The target was a four-helix bundle copper-binding protein from Bacillales: MIVRACNHCYDACLKEEHVNMMLESIRLDRECADICSFLAQAIGRGTPFISELAKVCDKICESCGNECKKHDHEQCQKCAEACL

The starting binder was an antibody Fv: VH: QVQLQQSGPELVRPGVSVKISCKGSGYTFTFRDIHWVKQSHAESLEWIGVIDPENGETNYNQKFKDKATMTVDISSSTAYLELARLTSEDSAIYYCARTKEFFDRFDYWGQGTLVTVSS VL: DIVMTQTPKFLLVSAGDKVTITCKASQSITGIITWYQQKPGQSPKLLIYYADSRYAGVPDRFTGSGYGTDFTFTISTVQAEDLAVYFCQQSGSLPLTFGGGTKVEIK

In silico complex, binder last:
């Protein structure tokens, strides 16, 4: 769910008229979607690094969620809910 | 505001089954995993398992694999725990709790459902 | 399963005292340990996650530390409202497992 919400927010924000006001959200959406996707795959492979990866993923989710919640767009608010 | 509201106390005889409900509100129900935890007494917490409400996928503690069945009804934002063939050892408070995907810390807990199996 | 050995099981303290609770894991869990508070008649509440991160709204008298197998939870100056059972929880391996709890009572 986090990956899907972040990817949707990424794409929707790139299409906004005032995209320049959303650059930090866009950057963090990409990072959050990528790290959570990697974590899901690493869990499936039985990674011995689950705690390190989970901490990094959680910190990126917090940054992404907090940045996205600054914007009134529906995609941003849903992304913030998913990540936080 | 986020809330997990559980069904009321159950007083049952040995050998029957019970089904406990946990209704989530104040958040998007499919955005959080639901965990179930058994508290047999004040100092005994045991993890039963987790269910992903988006797709119904489950992961059970092997200890509870033949005792517990977890399900969800997305349309009512409700998770269920069914306990089979109850014995006195199943008498406990049962909690639902939520966490975001991939993270196993429980930020919100239901109020608990007391199950008493009479002898 | 990872066994979490929590000590002590019981503390009777005075308001203002320092409380220290330890959890030892039967194998390394690095730093993914969570601490909960359960007041009488209530559900558990999240206090500390990742060994040392305070959950939002948790007072700074509650702290955690540790890595690997040895973890410590501290109440720097215990208050009357801190009467509760405290639990550690590991998330390094399934099944998730809890410590046996520490009951803290205030004189």
């Amino acid at each position: 769910m986090i990956v899907r919400a972040c990817n949707h927010c990424y794409d929707a924000c790139l299409k906004e008229e005032h995209v320049n006001m959303m650059l930090e959200s866009i950057r963090l959406d990409r990072e959050c979607a990528d790290i959570c996707s990697f974590l899901a795959q690493a869990i499936g492979r039985g990674t011995p690094f689950i705690s390190e990866l989970a901490k990094v993923c959680d910190k990126i989710c917090e940054s992404c969620g907090n940045e996205c919640k600054k914007h009134d767009h529906e995609q941003c608010q849903k992304c913030a809910e998913a990540c936080l | 505001q986020v809330q997990l509201q559980q069904s009321g106390p159950e007083l049952v005889r040995p050998g029957v089954s019970v089904k406990i409900s946990c209704k989530g509100s104040g958040y998007t129900f499919t955005f959080r995993d639901i965990h179930w935890v058994k508290q047999s007494h004040a100092e005994s917490l045991e993890w039963i398992g987790v269910i992903d409400p988006e797709n119904g996928e489950t992961n059970y503690n092997q200890k509870f694999k033949d005792k517990a069945t977890m399900t969800v009804d997305i349309s009512s934002s409700t998770a269920y725990l069914e306990l089979a063939r109850l014995t006195s050892e199943d008498s406990a408070i049962y909690y639902c709790a939520r966490t975001k995907e991939f993270f196993d810390r429980f930020d919100y807990w239901g109020q608990g459902t007391l199950v008493t199996v009479s002898s | 399963d990872i066994v979490m050995t929590q000590t002590p099981k019981f503390l009777l303290v005075s308001a203002g005292d320092k409380v220290t609770i330890t959890c030892k894991a039967s194998q390394s869990i690095t730093g993914i340990i969570t601490w909960y508070q359960q007041k009488p008649g209530q559900s558990p509440k999240l206090l500390i996650y990742y060994a040392d991160s305070r959950y939002a709204g948790v007072p700074d008298r509650f702290t955690g530390s540790g890595y690997g197998t040895d973890f410590t939870f501290t109440i720097s100056t215990v208050q009357a409202e801190d009467l509760a059972v405290y639990f550690c929880q590991q998330s390094g391996s399934l099944p998730l497992t809890f410590g046996g709890g520490t009951k803290v009572e205030i004189k």

The site was mostly helical. It offered nonpolar side chains such as Leu39, Ala40, Ile50 and Ala54 among charged ones such as Arg4, Asp58, Lys78 and Glu81, and it took in the Thr47–Phe49 loop and both ends of the target sequence. Target residues have no prefix here, while H: and L: mark the antibody's heavy and light chains, each numbered sequentially.

At the start, CDR-H1 lay against Lys78, Glu81 and Ala82, and CDR-H2 reached Arg4. CDR-H3 brought phenylalanines to the helices and positive charges to Asp58, while the light chain met the stretch from Ser51 to Asp58. All structures and binding effects here were computed, and would need experiments to confirm them.

Where L:Thr30→Gln was made, the binder's predicted affinity climbed. The threonine, in CDR-L1, had hydrogen-bonded to Ser51. Glutamine instead bonded to the backbone of Thr47 and Ile50 and rested against Pro48 and Ile50. Its greater length probably let it engage the target's loop, outweighing the loss of H:Arg32's bond to the Ala82 backbone. This variant became the working design.

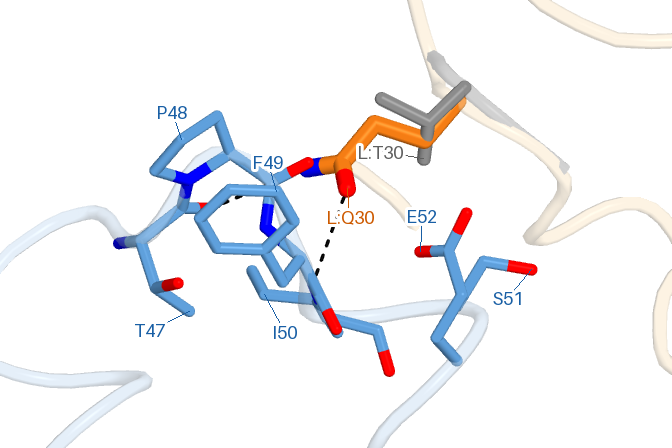
L:Thr30→Gln near Thr47, Pro48, Ile50 and Ser51, with the old binder laid onto the new pose, the old side chain gray, the new one orange and target residues blue. These views use one predicted model apiece and draw its polar contacts as dashes; some don't hold up in repeat predictions, and the text doesn't count them.

H:Glu101→Lys + L:Gln30→Tyr was expected to leave the binder holding the target less tightly. In CDR-H3, the glutamate had hydrogen-bonded to the backbone of Met1 and Ile2. Lysine still touched Met1 but made no such bonds, and its charged amine cannot accept them. Tyrosine lay against Pro48, Ile50 and Ser51 without glutamine's backbone bonds, and H:Lys100 shifted from Ile2 to Leu84. Either change could have been responsible, and neither was kept.

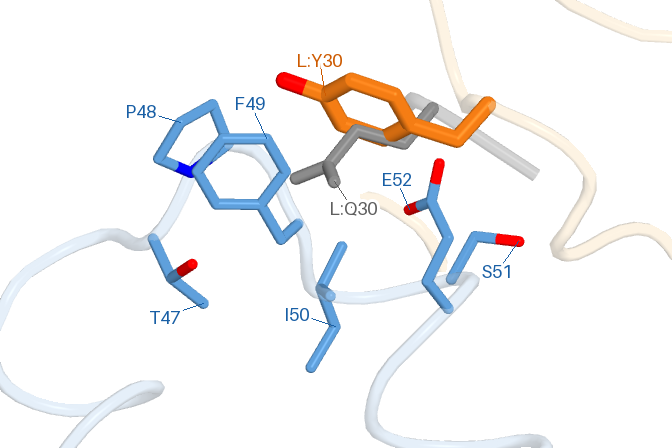
L:Gln30→Tyr beside Pro48, Ile50 and Ser51.

Judged against the working design, H:Glu54→Asp + H:Phe102→Ile made little difference to predicted binding. The shorter acid in CDR-H2 preserved the salt bridge to Arg4 and also touched Met1. In CDR-H3, isoleucine kept the ring's contact with Leu39 but missed Ala40, while H:Arg32 regained its bond to the Ala82 backbone. Small gains and losses may have cancelled. The working design stayed as it was.

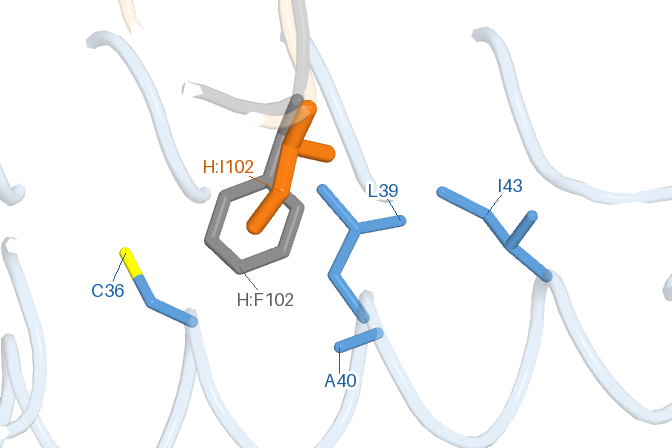
H:Phe102→Ile with Cys36, Leu39, Ala40 and Ile43.

With H:Lys100→His + H:Glu101→Val, modelled affinity fell. The lysine had tied separate parts of the target together, forming a salt bridge with Asp58, bonding to the Cys83 backbone and leaning on Ile2. The glutamate had held Met1 and Ile2. Neither replacement made a lasting contact, plausibly because histidine is shorter than lysine and mostly neutral, and valine's side chain cannot hydrogen-bond. A new bond from the framework residue L:Tyr67 to the Pro48 backbone did not compensate, and the pair was dropped.

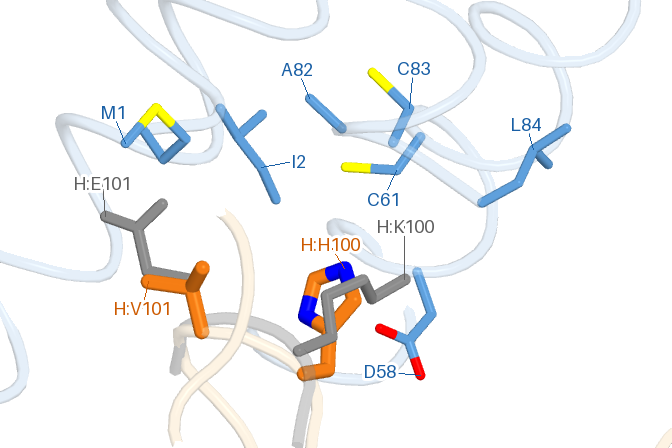
H:Lys100→His + H:Glu101→Val with Met1, Ile2, Asp58 and Cys83.

H:Glu101→Tyr + H:Arg105→Gln left the binder with a looser predicted hold. Tyrosine lay against Asp58 in place of bonding to Met1 and Ile2, and the neutral glutamine lost the salt bridge that the CDR-H3 arginine had made with Asp58. The rest of the loop adjusted: H:Lys100 let go of Ile2 and Cys83, H:Phe102 traded Ala40 for Cys57, and H:Phe103 reached Ile43. The new packing apparently could not replace the polar contacts, and the variant was set aside.

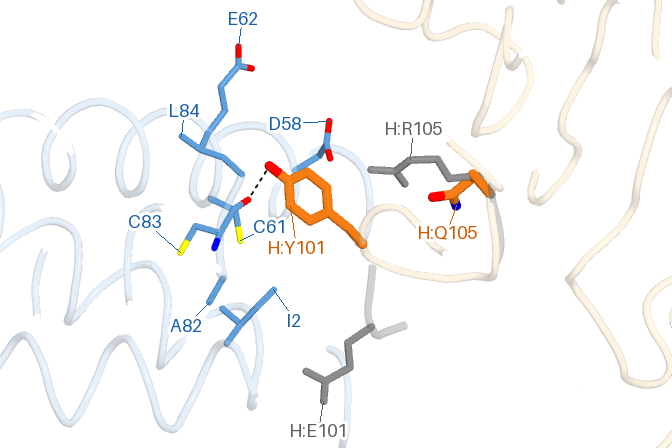
H:Glu101→Tyr + H:Arg105→Gln near Ile2, Asp58 and Cys83, with the old binder laid onto the new pose.

Compared with the working design, L:Ile32→Met + L:Gly92→Leu conferred improved binding in the model. Methionine in CDR-L1 touched Ile50 and Ser51, as isoleucine had. In CDR-L3, leucine reached Ile50 from a position where glycine had made no stable contact, and the backbone of L:Gly31 gained a hydrogen bond to Ser51. Covering more of the hydrophobic Ile50 was a likely benefit, though neither change was tested alone. Both joined L:Gln30 in the working design.

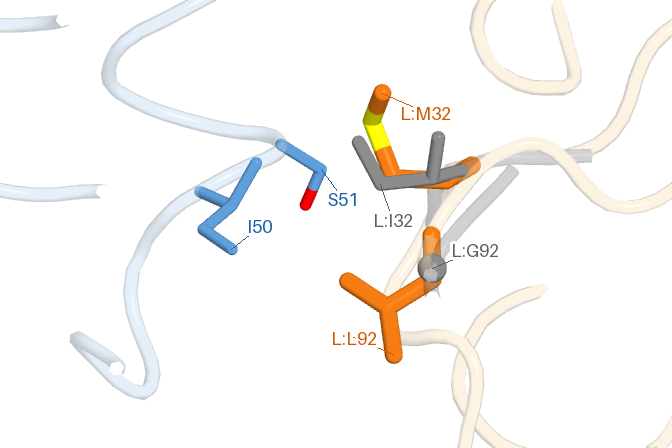
L:Ile32→Met + L:Gly92→Leu beside Ile50 and Ser51.

When H:Glu101→Gly + L:Leu92→Met was introduced, computed affinity dropped. Methionine still met Ile50, as leucine had. Glycine, however, gave up the bonds to the Met1 and Ile2 backbone, and neighboring H:Lys100 lost its salt bridge to Asp58. The contacts pointed to the missing glutamate as the likelier cause, perhaps along with a more flexible loop. Neither change was carried forward.

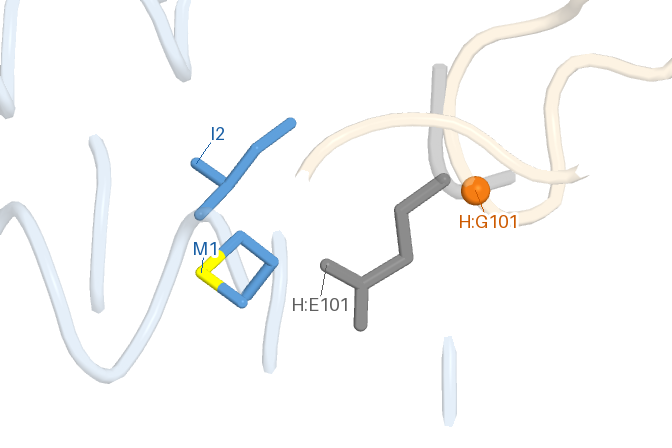
H:Glu101→Gly with Met1 and Ile2.

H:Phe31→Gly was predicted to leave the antibody binding less tightly. This CDR-H1 ring had nestled among Met1, Lys78, Glu81 and Ala82, whereas glycine only grazed Met1. L:Leu92 also came away from Ile50. Even charged residues have hydrocarbon stems that a ring can cover, and losing that cover probably explained the result. The phenylalanine stayed.

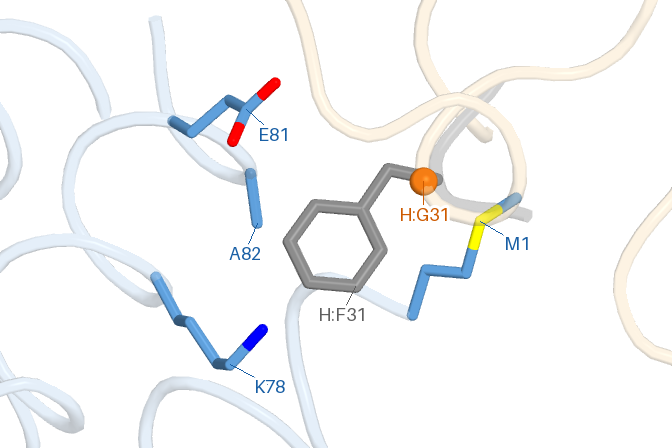
H:Phe31→Gly among Met1, Lys78, Glu81 and Ala82.

Set against the working design, H:Tyr27→Lys greatly diminished predicted binding. The contacts did little to explain so large an effect. Both side chains at this CDR-H1 position merely brushed Glu81, while H:Thr28 gained packing against Glu81 and L:Leu92 lost Ile50. The tyrosine may have supported the shape of its own loop, a common job for an aromatic residue here. It was retained.

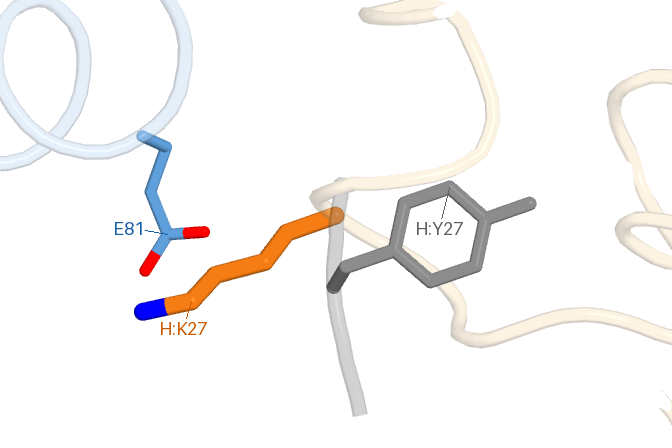
H:Tyr27→Lys near Glu81, with the old binder laid onto the new pose.

Where H:Asp33→His + H:Asn55→Asp was made, predicted affinity was roughly preserved. These positions, in CDR-H1 and CDR-H2, had no persistent contact with the target before or after. H:Lys100 lost its salt bridge to Asp58, which suggested that this bridge was not indispensable, perhaps because H:Arg105 paired with the same acid. The changes were not adopted.

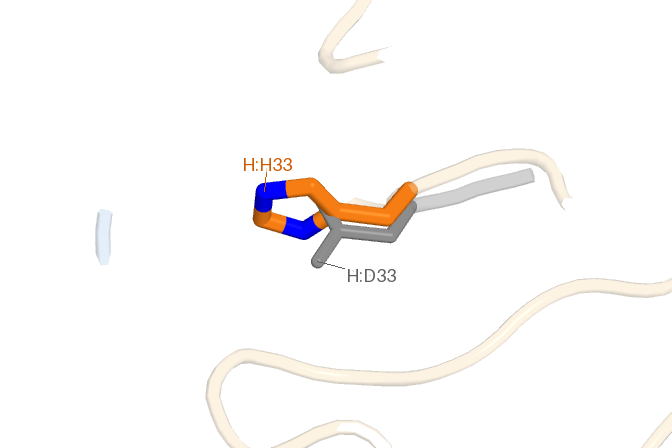
H:Asp33→His, with no target residue close enough to draw.

By the model's estimate, H:Tyr27→Arg + H:Phe31→Ala left the binder holding on far less tightly. Arginine skimmed Lys78 where tyrosine had skimmed Glu81, and alanine reduced the phenylalanine's broad contact to a faint touch on Met1. H:Thr28 lost its backbone bond to Glu81 and L:Leu92 left Ile50, although H:Arg32 found the Leu84 backbone. The result echoed the single changes at both positions, and the variant was discarded.

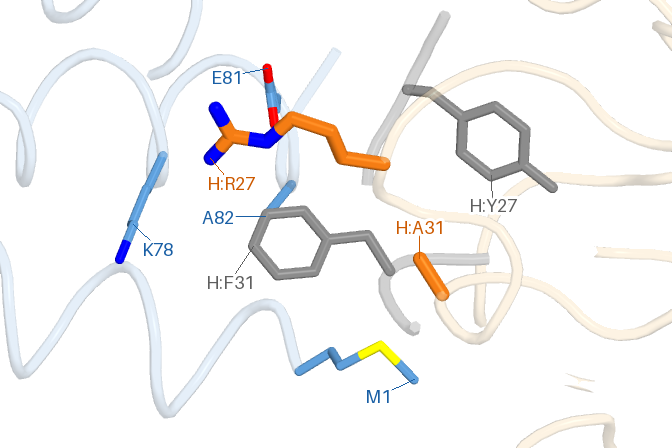
H:Tyr27→Arg + H:Phe31→Ala with Met1, Lys78, Glu81 and Ala82.

Relative to the working design, H:Phe103→Met + L:Leu92→Tyr conferred weaker computed binding. Methionine kept the CDR-H3 ring's contacts with Cys57 and Asp58 but not Ala54. Tyrosine touched Ile50 as leucine had, while H:Phe102 lost Cys36 and L:Gln30 lost Pro48. A slimmer side chain on the helix, a bulkier one at Ile50, or both may have disturbed the fit. Neither was kept.

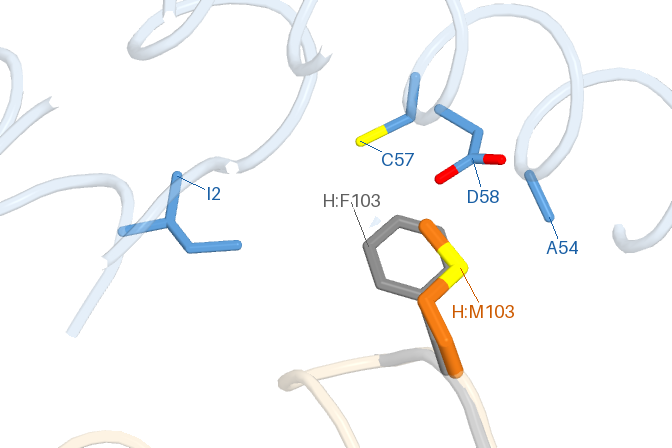
H:Phe103→Met with Ile2, Ala54, Cys57 and Asp58.

With H:Thr99→Ser, modelled affinity held about steady. Neither residue engaged the target from this spot near the base of CDR-H3. Removing the methyl group seemed to matter little, even though H:Phe102 lost touch with Cys36. The working design kept its threonine.

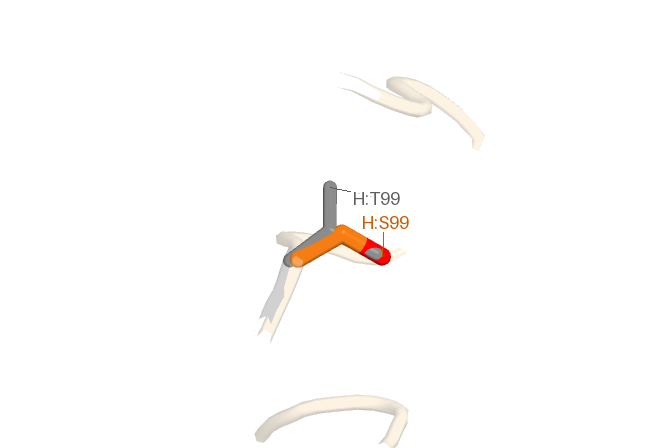
H:Thr99→Ser, with no target residue near enough to show.

L:Gln30→Tyr + L:Met32→Ile was expected to leave the antibody binding about as tightly as before. Tyrosine preserved the packing against Pro48 and Ile50 but lost the bond to the Ile50 backbone, and isoleucine met Ile50 and Ser51 just as methionine had. Meanwhile H:Phe102 reached Cys57, and H:Phe103 reached Ile43 and Ile50, which may have offset the lost bond. The tie hinted that H:Glu101→Lys had been the costlier change when this tyrosine appeared earlier, though the surrounding sequence differed. The working design was unchanged.

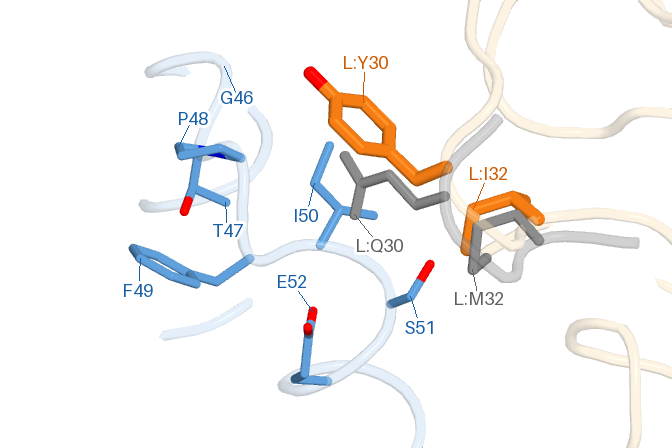
L:Gln30→Tyr + L:Met32→Ile along the target stretch from Gly46 to Glu52.

Judged against the working design, L:Ser93→Gln brought no real change in predicted binding. Although it sat next to L:Leu92 in CDR-L3, neither serine nor the longer glutamine settled against the target, so the extra reach apparently went unused. Serine remained.

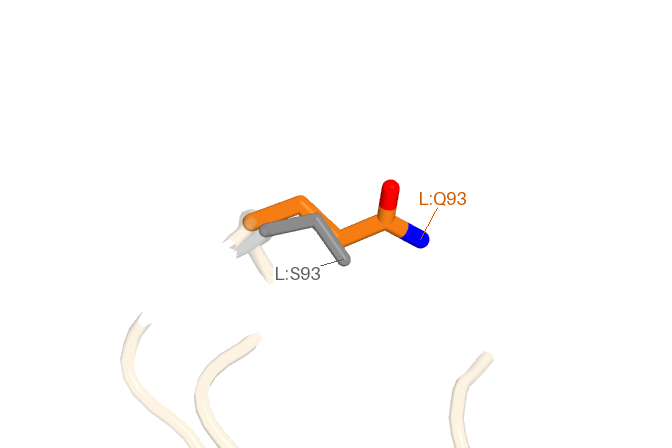
L:Ser93→Gln, with no target residue within drawing range.

The best design overall carried L:Thr30→Gln + L:Ile32→Met + L:Gly92→Leu. It was predicted to bind better than the starting antibody, with moderate confidence in the modelled interface.

Its sequence was: VH: QVQLQQSGPELVRPGVSVKISCKGSGYTFTFRDIHWVKQSHAESLEWIGVIDPENGETNYNQKFKDKATMTVDISSSTAYLELARLTSEDSAIYYCARTKEFFDRFDYWGQGTLVTVSS VL: DIVMTQTPKFLLVSAGDKVTITCKASQSIQGMITWYQQKPGQSPKLLIYYADSRYAGVPDRFTGSGYGTDFTFTISTVQAEDLAVYFCQQSLSLPLTFGGGTKVEIK

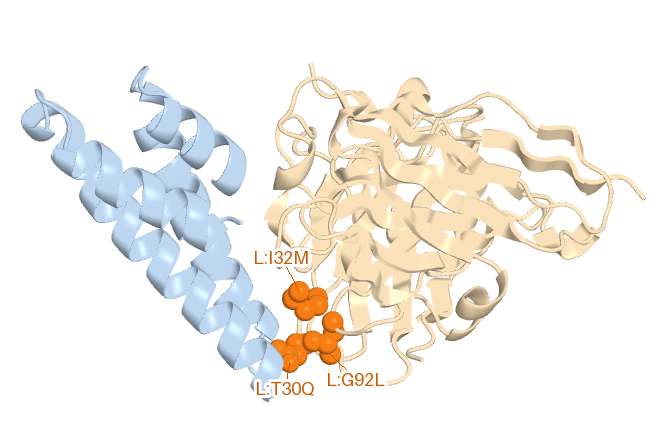
The whole final complex, with the target pale blue, the binder pale orange and the side chains that differ from the start as orange spheres.

The predictions favored a light chain that closed around Pro48, Ile50 and Ser51. That meant a side chain at L:30 long enough to reach the target's loop, with glutamine the clearest case, and nonpolar residues at L:32 and L:92, where methionine and leucine helped as a pair. Nearby, L:Tyr50 lay along the helix, L:Asp52 paired with Lys55 and L:Tyr67 bonded to Glu52, though none of these was varied.

In the heavy chain, they favored keeping H:Glu101 as a hydrogen-bond partner for the Met1 and Ile2 backbone, the positive H:Lys100 and H:Arg105 near Asp58, and the ring of H:Phe103 over Ala54, all on evidence from paired changes. An acid at H:54 facing Arg4 and a hydrophobic residue at H:102 facing Leu39 tolerated being made smaller together. Changes at H:33, H:55, H:99 and L:93, which made no lasting contact, offered no predicted gain. The clearest things to avoid were shrinking H:Phe31, stripping CDR-H3 of its polar contacts and, above all, putting a positive side chain in place of H:Tyr27, even though that tyrosine hardly met the target.